# Mutations in an antibody Fv directed at a MarR family regulator

Target, a MarR family transcriptional regulator from Bacillaceae: MDNIKSKDILHLYNQKYRYFNKEMNQRLRKYDLYASQWAILYCLDQSGPLTQTDIWKYLNIEAPTVTRTLSRLEKNGWVERLPGEDKREKMIYLTEEAKKELPNVKITMKQFDDDMLQQLDQNERKLLYQLLSKLTSEV

Starting Fv: VH: QITLKESGPTLVKPTQTLTLTCTFSGFSLDANFMAVSWIRQPPGKALEWLASINDIDDKLNNPSLKSRLTVTKDTSKNQVVLTMTNMDPVDTATYYCARTQGEDEDSLYFDIWGQGTLVTVSS VL: DIQMTQSPSSLSTSVGDRVTITCRASQDIWDDLAWYQQKPGKAPKLLIYAADDLESGVASRFSGSGSGTDFTFTISSLQPEDVATYFCQQYKTLPLTFGQGTKLEIK

Structure prediction before any mutation:
């Protein structure tokens, strides 16, 4: 039978990742947001205020990319930078305007999550989560 | 309707400084992940990216030309300006400005182009 | 710099034929590749981005595929208005670089 090669698994993963980002961006457009920006906003919503360093470590993305994305979020009124207790680095806060809009974005993104996983039952979702967790994270 | 148009001199002499203006309409360079870029095409040759400027005033220059290039924007006039110093006959090309409507930091492809302007560098 | 090499450099074929053009990157660019059409005396027109995503308003006979270093652009059924030069562009790494182009003609 089917001989699934490592290359085929990784190619499929990349194709799905790109498809998910495309679908996310389409749904986020009405909020003038993009998937990369939502990742940061979601992180702040779940964890509360964070430093820029906290954000790029948590999301496993490059620090310069986080810096530019935060600049756009700040420009567009989603986040602000304020002093934390440690004066060495400022904390990133959701603005009051962002806190009012986030519930609507979260509803949209919940629907996205459900749509992307709709063909998987609970056992398949558990297995997928387990398999993804087994992939190498550090070498 | 989204348009971009290049304007500036069509003939310059060697060693002179070229200044080209891209005037655009139908979009704002302040919009999320928006960028305007300069690209040139020498007669019969491949396109060459020169410089870009985006919605957060991040400026990128082709390293092979970076000492010669300056890109600036004037959002109140919907303009992006390219300045290129020390022109040489090999710089003869059609110069285009083009837009990127990106979805993230890495979407640097050009969805709308200006018509281009031929700049000839000769004595 | 990432070199983009297209093949063939020119192609002559008949209306209705399937056209295939390839683009090879000198290093891995994931799927950060765009395809453009440039008719004589005109500005380039974006057809495809992200290797296989069709730009809005572009005819469905155009398609792209590939990832990594090897990419393919296809016209499923050549039309007379498709006479142009086609070229790829990588946007994975600065400087942004373009292929040298493939000139497409009708026999």
């Amino acid at each position: 039978m089917d001989n699934i090669k490592s290359k085929d698994i990784l190619h499929l993963y990349n194709q799905k990742y790109r498809y998910f980002n495309k679908e996310m961006n389409q749904r986020l457009r009405k909020y003038d947001l993009y998937a990369s920006q939502w990742a940061i906003l979601y992180c702040l919503d779940q964890s509360g205020p964070l430093t820029q360093t906290d954000i790029w470590k948590y999301l496993n993305i490059e620090a310069p990319t986080v810096t530019r994305t935060l600049s756009r979020l700040e420009k567009n009124g989603w986040v602000e930078r304020l002093p934390g207790e440690d004066k060495r680095e400022k904390m990133i806060y959701l603005t009051e305007e962002a806190k009012k809009e986030l519930p609507n974005v979260k509803i949209t993104m919940k629907q996205f999550d459900d749509d992307m996983l709709q063909q998987l039952d609970q056992n398949e979702r558990k297995l997928l989560y387990q398999l993804l967790s087994k992939l190498t994270s550090e070498v | 309707q989204i348009t971009l148009k290049e304007s500036g001199p069509t003939l310059v002499k060697p060693t002179q400084t070229l200044t080209l203006t891209c005037t655009f309409s139908g979009f704002s360079l302040d919009a999320n992940f928006m960028a305007v870029s300069w690209i040139r095409q020498p007669p019969g040759k491949a396109l060459e990216w020169l410089a870009s400027i985006n919605d957060i005033d991040d400026k990128l220059n082709n390293p092979s030309l970076k000492s010669r290039l300056t890109v600036t924007k004037d959002t109140s006039k919907n303009q992006v300006v390219l300045t290129m110093t020390n022109m040489d006959p090999v710089d003869t090309a059609t110069y285009y400005c083009a837009r990127t409507q990106g979805e993230d930091e890495d979407s640097l492809y050009f969805d709308i182009w200006g018509q281009g302007t031929l700049v000839t560098v000769s004595s | 710099d990432i070199q983009m090499t297209q093949s063939p450099s020119s192609l002559s074929t008949s209306v209705g034929d399937r056209v295939t053009i390839t683009c090879r990157a000198s290093q891995d660019i994931w799927d950060d590749l765009a395809w453009y059409q440039q008719k004589p005396g005109k500005a380039p027109k974006l057809l495809i981005y992200a290797a296989d995503d069709l730009e809005s308003g572009v005819a469905s006979r155009f398609s792209g595929s590939g990832s990594g270093t090897d990419f393919t652009f296809t016209i499923s059924s050549l039309q007379p208005e498709d006479v142009a030069t086609y070229f790829c562009q990588q946007y994975k790494t600065l400087p942004l670089t373009f292929g040298q182009g493939t000139k497409l003609e009708i026999k």

The site is largely helical and rich in basic residues. Binder residues carry the prefix HC (heavy chain) or LC (light chain) and are numbered sequentially along each chain; unprefixed residues belong to the target. Initially, HC N32 and HC F33 lie against Y34 and Q37, while HC I56 rests on R68, S71 and R72. Salt bridges join HC D55 to R72 and K75, HC E105 to R68 and R72, LC D31 to R18, and LC D53 to K22.

All structures and binding effects are predictions, which experiments might not reproduce. Each step is compared with the parent sequence, the best design up to that point.

## Step 1: HC F33D + LC A50E

HC F33D + LC A50E is predicted to bind far worse and is discarded. In the parent sequence, HC F33 in CDR-H1 packs against Y34, Q37 and R72, whereas LC A50 makes no stable contact. The variant cannot be placed reliably. Burying a carboxylate in place of the ring may be costly, but neither mutation is tested alone.

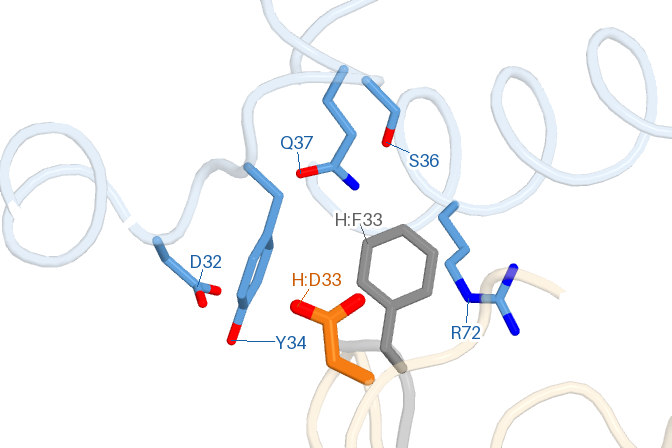
HC F33D overlaid on the parent pose near Y34, Q37 and R72, with the old side chain gray, the new one orange and target residues blue. In every panel, a dashed line is a polar contact in that particular model; the text follows the consensus of the predictions, so the two can differ.

## Step 2: HC N54D + HC L108R

The predicted effect of HC N54D + HC L108R is strongly positive, and both mutations enter the parent sequence. HC N54 in CDR-H2 only grazes R72, but the similarly sized aspartate forms a salt bridge with it. In CDR-H3, HC L108 has no lasting contact, and its replacement brings a positive charge near R68.

Elsewhere, HC E105 gains packing against T65 and hydrogen bonds to T69, while HC E103 and LC D31 lose packing against N25 and R18, respectively. The salt bridge is a plausible source of the gain, although the credit belongs to the pair.

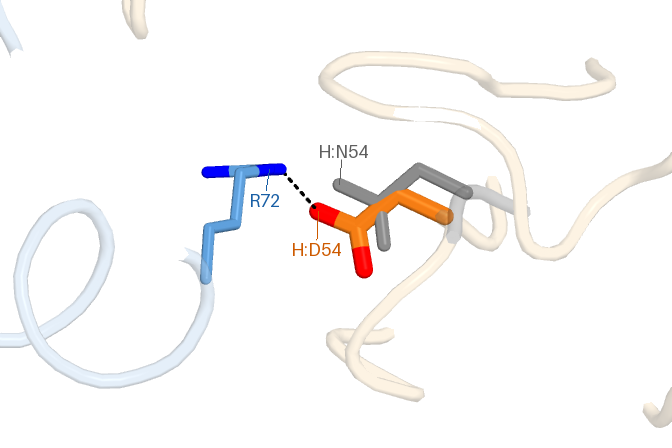
HC N54D beside target R72.

## Step 3: HC F33H + HC I56Y

With HC F33H + HC I56Y, the Fv is predicted to bind much worse, so the parent sequence stands. Both original side chains give R72 a nonpolar surface to lie against. Histidine is more polar than phenylalanine and tyrosine bulkier than isoleucine, so either could disturb this packing, but there is no dependable pose to check.

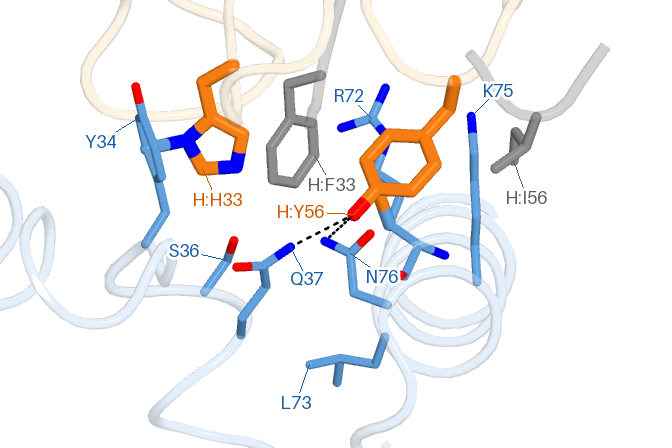
HC F33H + HC I56Y with target Y34, Q37, R72 and K75.

## Step 4: HC N32S + LC D53F

HC N32S + LC D53F has a large negative predicted effect and is not kept. HC N32 packs against Y34 and hydrogen-bonds to Q37, N76 and the backbone of target D32. The shorter serine retains only Y34 and N76.

In CDR-L2, phenylalanine replaces the salt bridges that LC D53 now makes to R18 and K22 with packing alone. The bridges from HC D55 to K75 and LC D52 to R18 also disappear, although HC D30 gains one to K75. Lost polar pairing on either chain could explain the result.

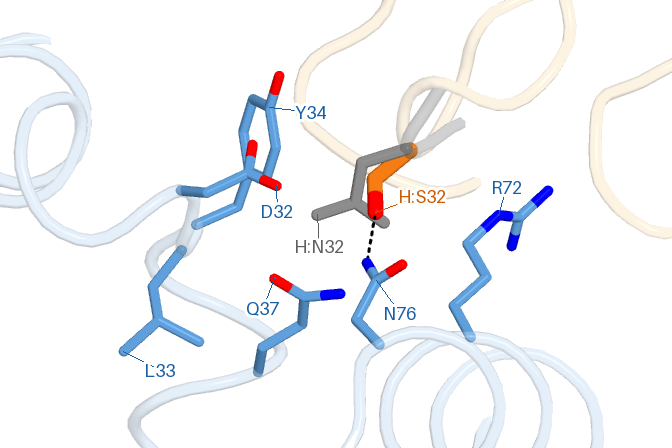
HC N32S among target D32, Y34, Q37 and N76.

## Step 5: HC N32L + HC Q101A

The variant HC N32L + HC Q101A is predicted to bind far worse and is set aside. Leucine cannot supply the side-chain hydrogen bonds of HC N32, nor can alanine reproduce the bond from HC Q101 in CDR-H3 to Y34. This explanation is inferred from chemistry, since the variant's placement is uncertain.

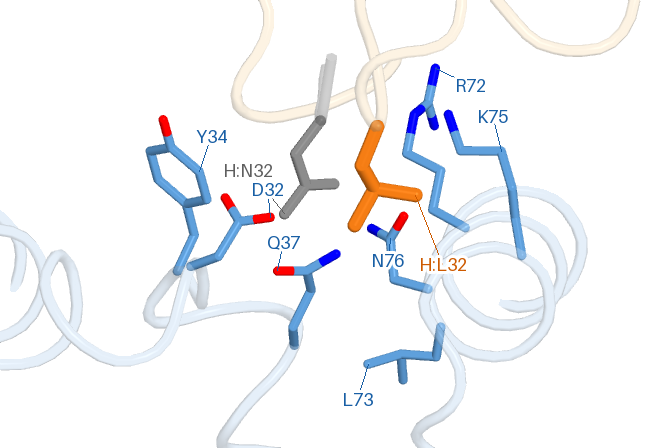
HC N32L superposed on the parent pose, with target D32, Y34, Q37 and N76.

## Step 6: LC W30N

LC W30N leaves predicted binding about the same, and the parent sequence is retained. Neither residue at this CDR-L1 position steadily touches the target, which suggests that the large indole contributes little.

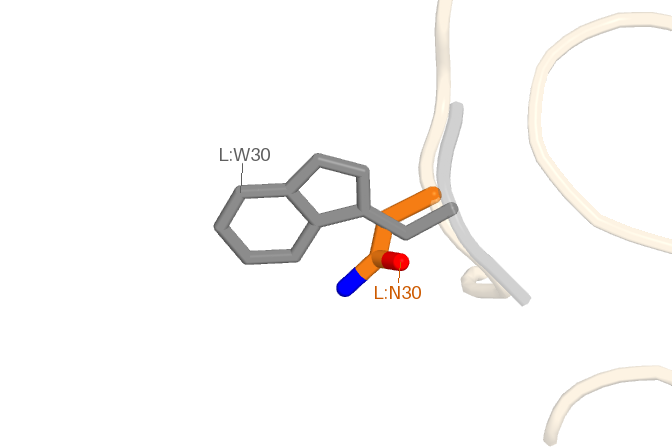
LC W30N, with no target residue near enough to be drawn.

## Step 7: HC F33T + LC D52N

HC F33T + LC D52N is predicted to bind better and becomes the parent sequence. Threonine gives up the ring's contact with Q37 but still packs against Y34 and R72, and adds a hydrogen bond to Y34. LC D52N removes a salt bridge to R18, against which LC D31 packs again.

HC Q101, HC E103 and HC E105 lose hydrogen bonds to Y34, N25 and the T69 backbone, respectively. A smaller residue may suit HC position 33, but these mixed changes do not single out either mutation.

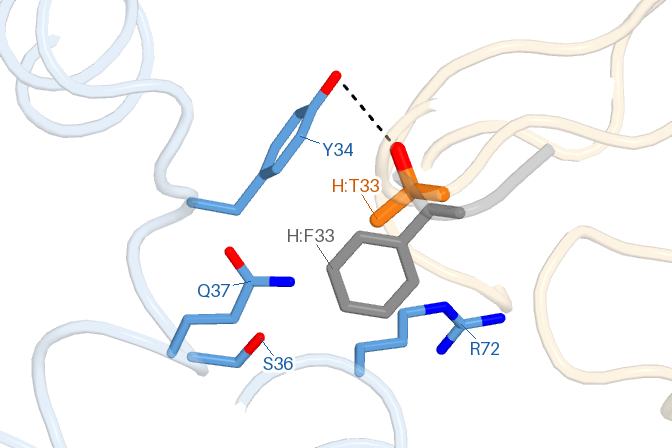
HC F33T next to target Y34, S36, Q37 and R72.

## Step 8: HC N32G + HC T33Y

For HC N32G + HC T33Y, the predicted effect is strongly negative, and neither mutation is kept. Glycine loses the hydrogen-bond network of HC N32 and merely brushes Y34. Tyrosine packs against Y34, Q37 and R72 and hydrogen-bonds to S36 and Q37, but the Fv shifts, and HC D55 loses its R72 packing and K75 salt bridge. The ring's new contacts apparently cannot offset these losses.

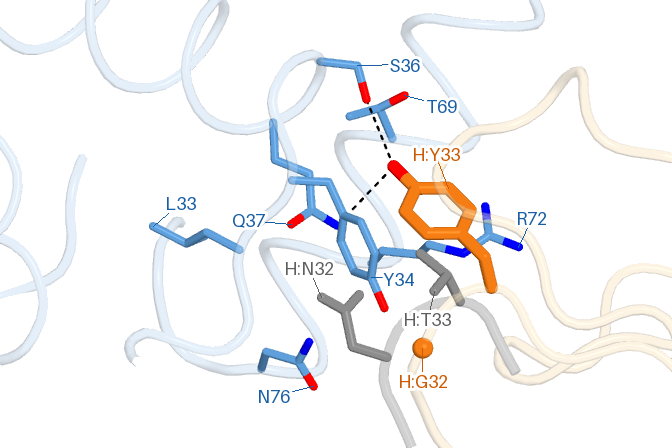
HC N32G + HC T33Y with target Y34, S36, Q37, R72 and N76.

## Step 9: HC N32H + HC I56L

An Fv carrying HC N32H + HC I56L is predicted to bind much worse and is dropped. No trustworthy pose emerges. Histidine may not fit the hydrogen-bond geometry of HC N32, and leucine branches differently from HC I56, which now lies against R68, S71, R72 and K75. Either change could be responsible.

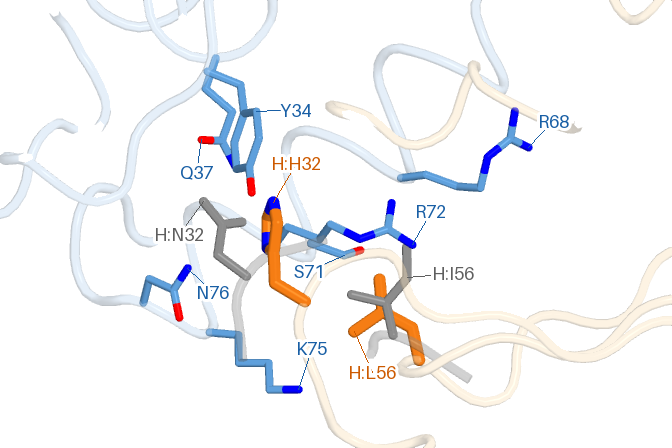
HC N32H + HC I56L near target Y34, Q37, R68, S71, R72 and N76.

## Step 10: HC A31W + LC W30Q

The predicted effect of HC A31W + LC W30Q is large and negative, leaving the parent sequence unchanged. HC A31 only just reaches K75, and LC W30 has no regular partner. Although the variant cannot be positioned with confidence, crowding by the new tryptophan seems the likelier cause, since LC position 30 tolerates a similar amide in step 6.

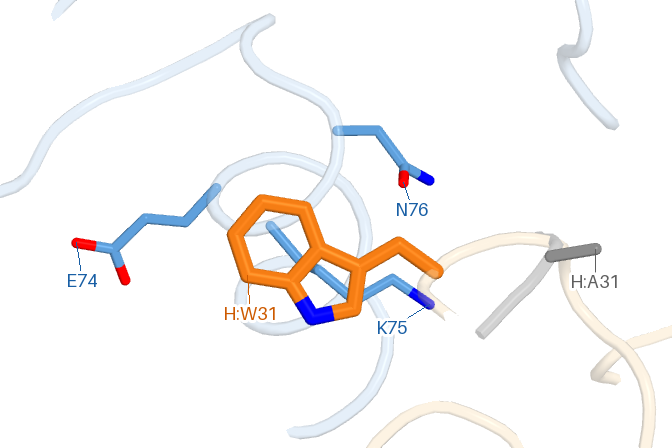
HC A31W laid onto the parent pose beside target E74, K75 and N76.

## Step 11: HC I56V + LC W30N

HC I56V + LC W30N is predicted to bind worse and is not carried forward. Valine, one carbon smaller, keeps S71, R72 and K75 but no longer packs against R68, and some CDR-H3 contacts rearrange. LC W30N again makes no stable contact and is about neutral alone in step 6, so reduced packing at HC position 56 is the probable cause.

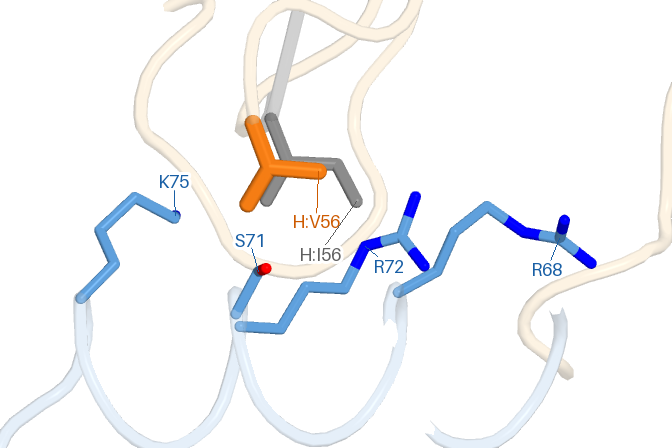
HC I56V against target R68, S71, R72 and K75.

## Step 12: HC T33L

The predicted effect of HC T33L is roughly neutral, and threonine stays. Leucine preserves packing against Y34 and R72 but loses the Y34 hydrogen bond. HC Q101 regains its own bond to Y34, while HC N32 loses its bond to N76 and HC D55 trades its K75 salt bridge for a backbone hydrogen bond. The gains and losses may cancel.

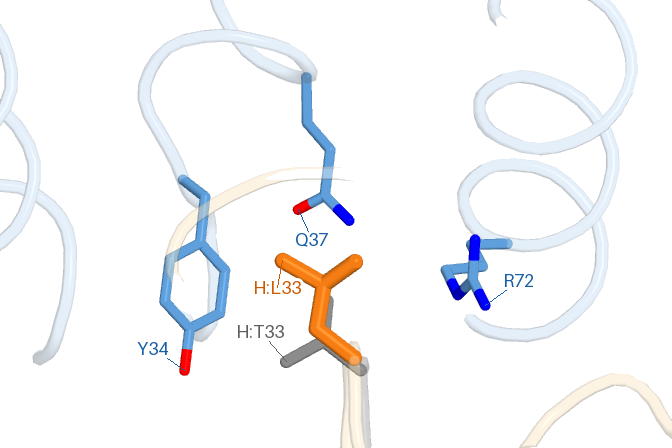
HC T33L with target Y34, Q37 and R72.

## Step 13: HC T33G

With HC T33G, the Fv is predicted to bind better, and glycine joins the parent sequence. The hydrogen bond and packing of threonine give way to faint contact with Y34 and R72. However, HC N32 gains a backbone hydrogen bond to Y34, HC E103 exchanges Y34 packing for a backbone hydrogen bond to N25, and HC D104 bonds to N21. Glycine may provide room or flexibility for the surrounding loops to settle against the target.

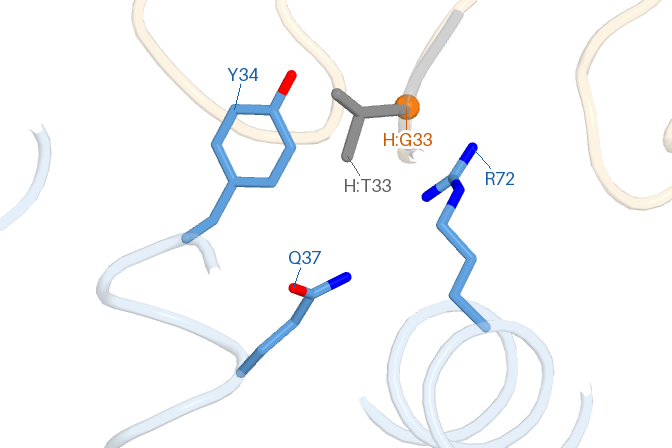
HC T33G beside target Y34, Q37 and R72.

## Step 14: HC E105D + LC N52D

Predicted binding is essentially unchanged by HC E105D + LC N52D, so neither is adopted. The shorter aspartate in CDR-H3 keeps Y34 packing and hydrogen bonds to S36 and Q37. It loses T69 and some other packing, and a backbone hydrogen bond replaces its salt bridge to R72. LC N52D restores the bridge to R18. The effects may offset each other, or both may be small.

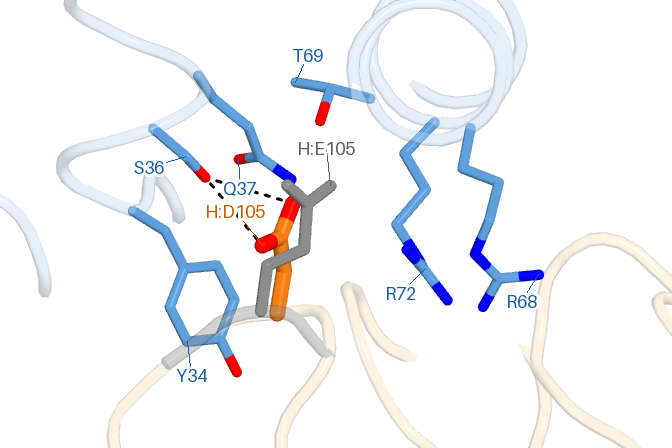
HC E105D among target Y34, S36, Q37, T69 and R72.

## HC F33G + HC N54D + HC L108R + LC D52N

The best design, reached in step 13, carries these four mutations and is predicted to bind far better than the start.

Final Fv: VH: QITLKESGPTLVKPTQTLTLTCTFSGFSLDANGMAVSWIRQPPGKALEWLASIDDIDDKLNNPSLKSRLTVTKDTSKNQVVLTMTNMDPVDTATYYCARTQGEDEDSRYFDIWGQGTLVTVSS VL: DIQMTQSPSSLSTSVGDRVTITCRASQDIWDDLAWYQQKPGKAPKLLIYAANDLESGVASRFSGSGSGTDFTFTISSLQPEDVATYFCQQYKTLPLTFGQGTKLEIK

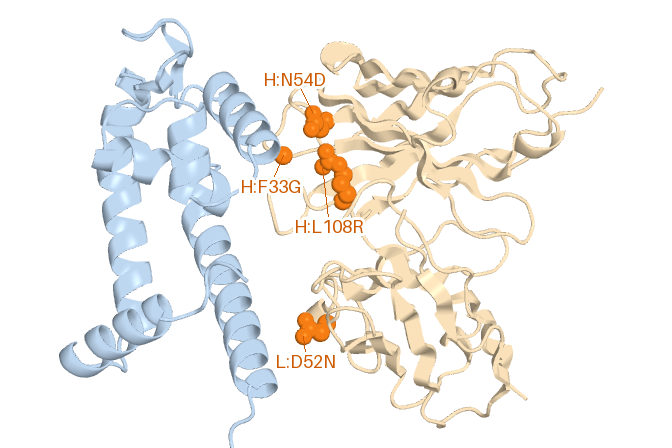
The whole final complex, with the target pale blue, the binder pale orange and side chains that differ from the start as orange spheres.

## What the target asks of a binder

The predictions favor an acidic surface facing the target's basic helices. HC D54, HC D55, HC E105 and HC D106 form salt bridges around R72, extending to R68 and K75, while LC D31 and LC D53 pair with R18 and K22. Charge alone is not decisive, as the best design accommodates HC R108 near R72 and does without an acid at LC position 52.

They also favor asparagine at HC position 32, linking target D32, Y34, Q37 and N76, and isoleucine at HC position 56, packing from R68 to K75. At HC position 33, glycine does best, with threonine and leucine tolerated. LC position 30 appears to matter little.

The changes to avoid, each seen only alongside another mutation, are replacing HC N32 or HC I56, putting phenylalanine in place of LC D53, introducing tryptophan at HC position 31, and placing aspartate, histidine or tyrosine at HC position 33.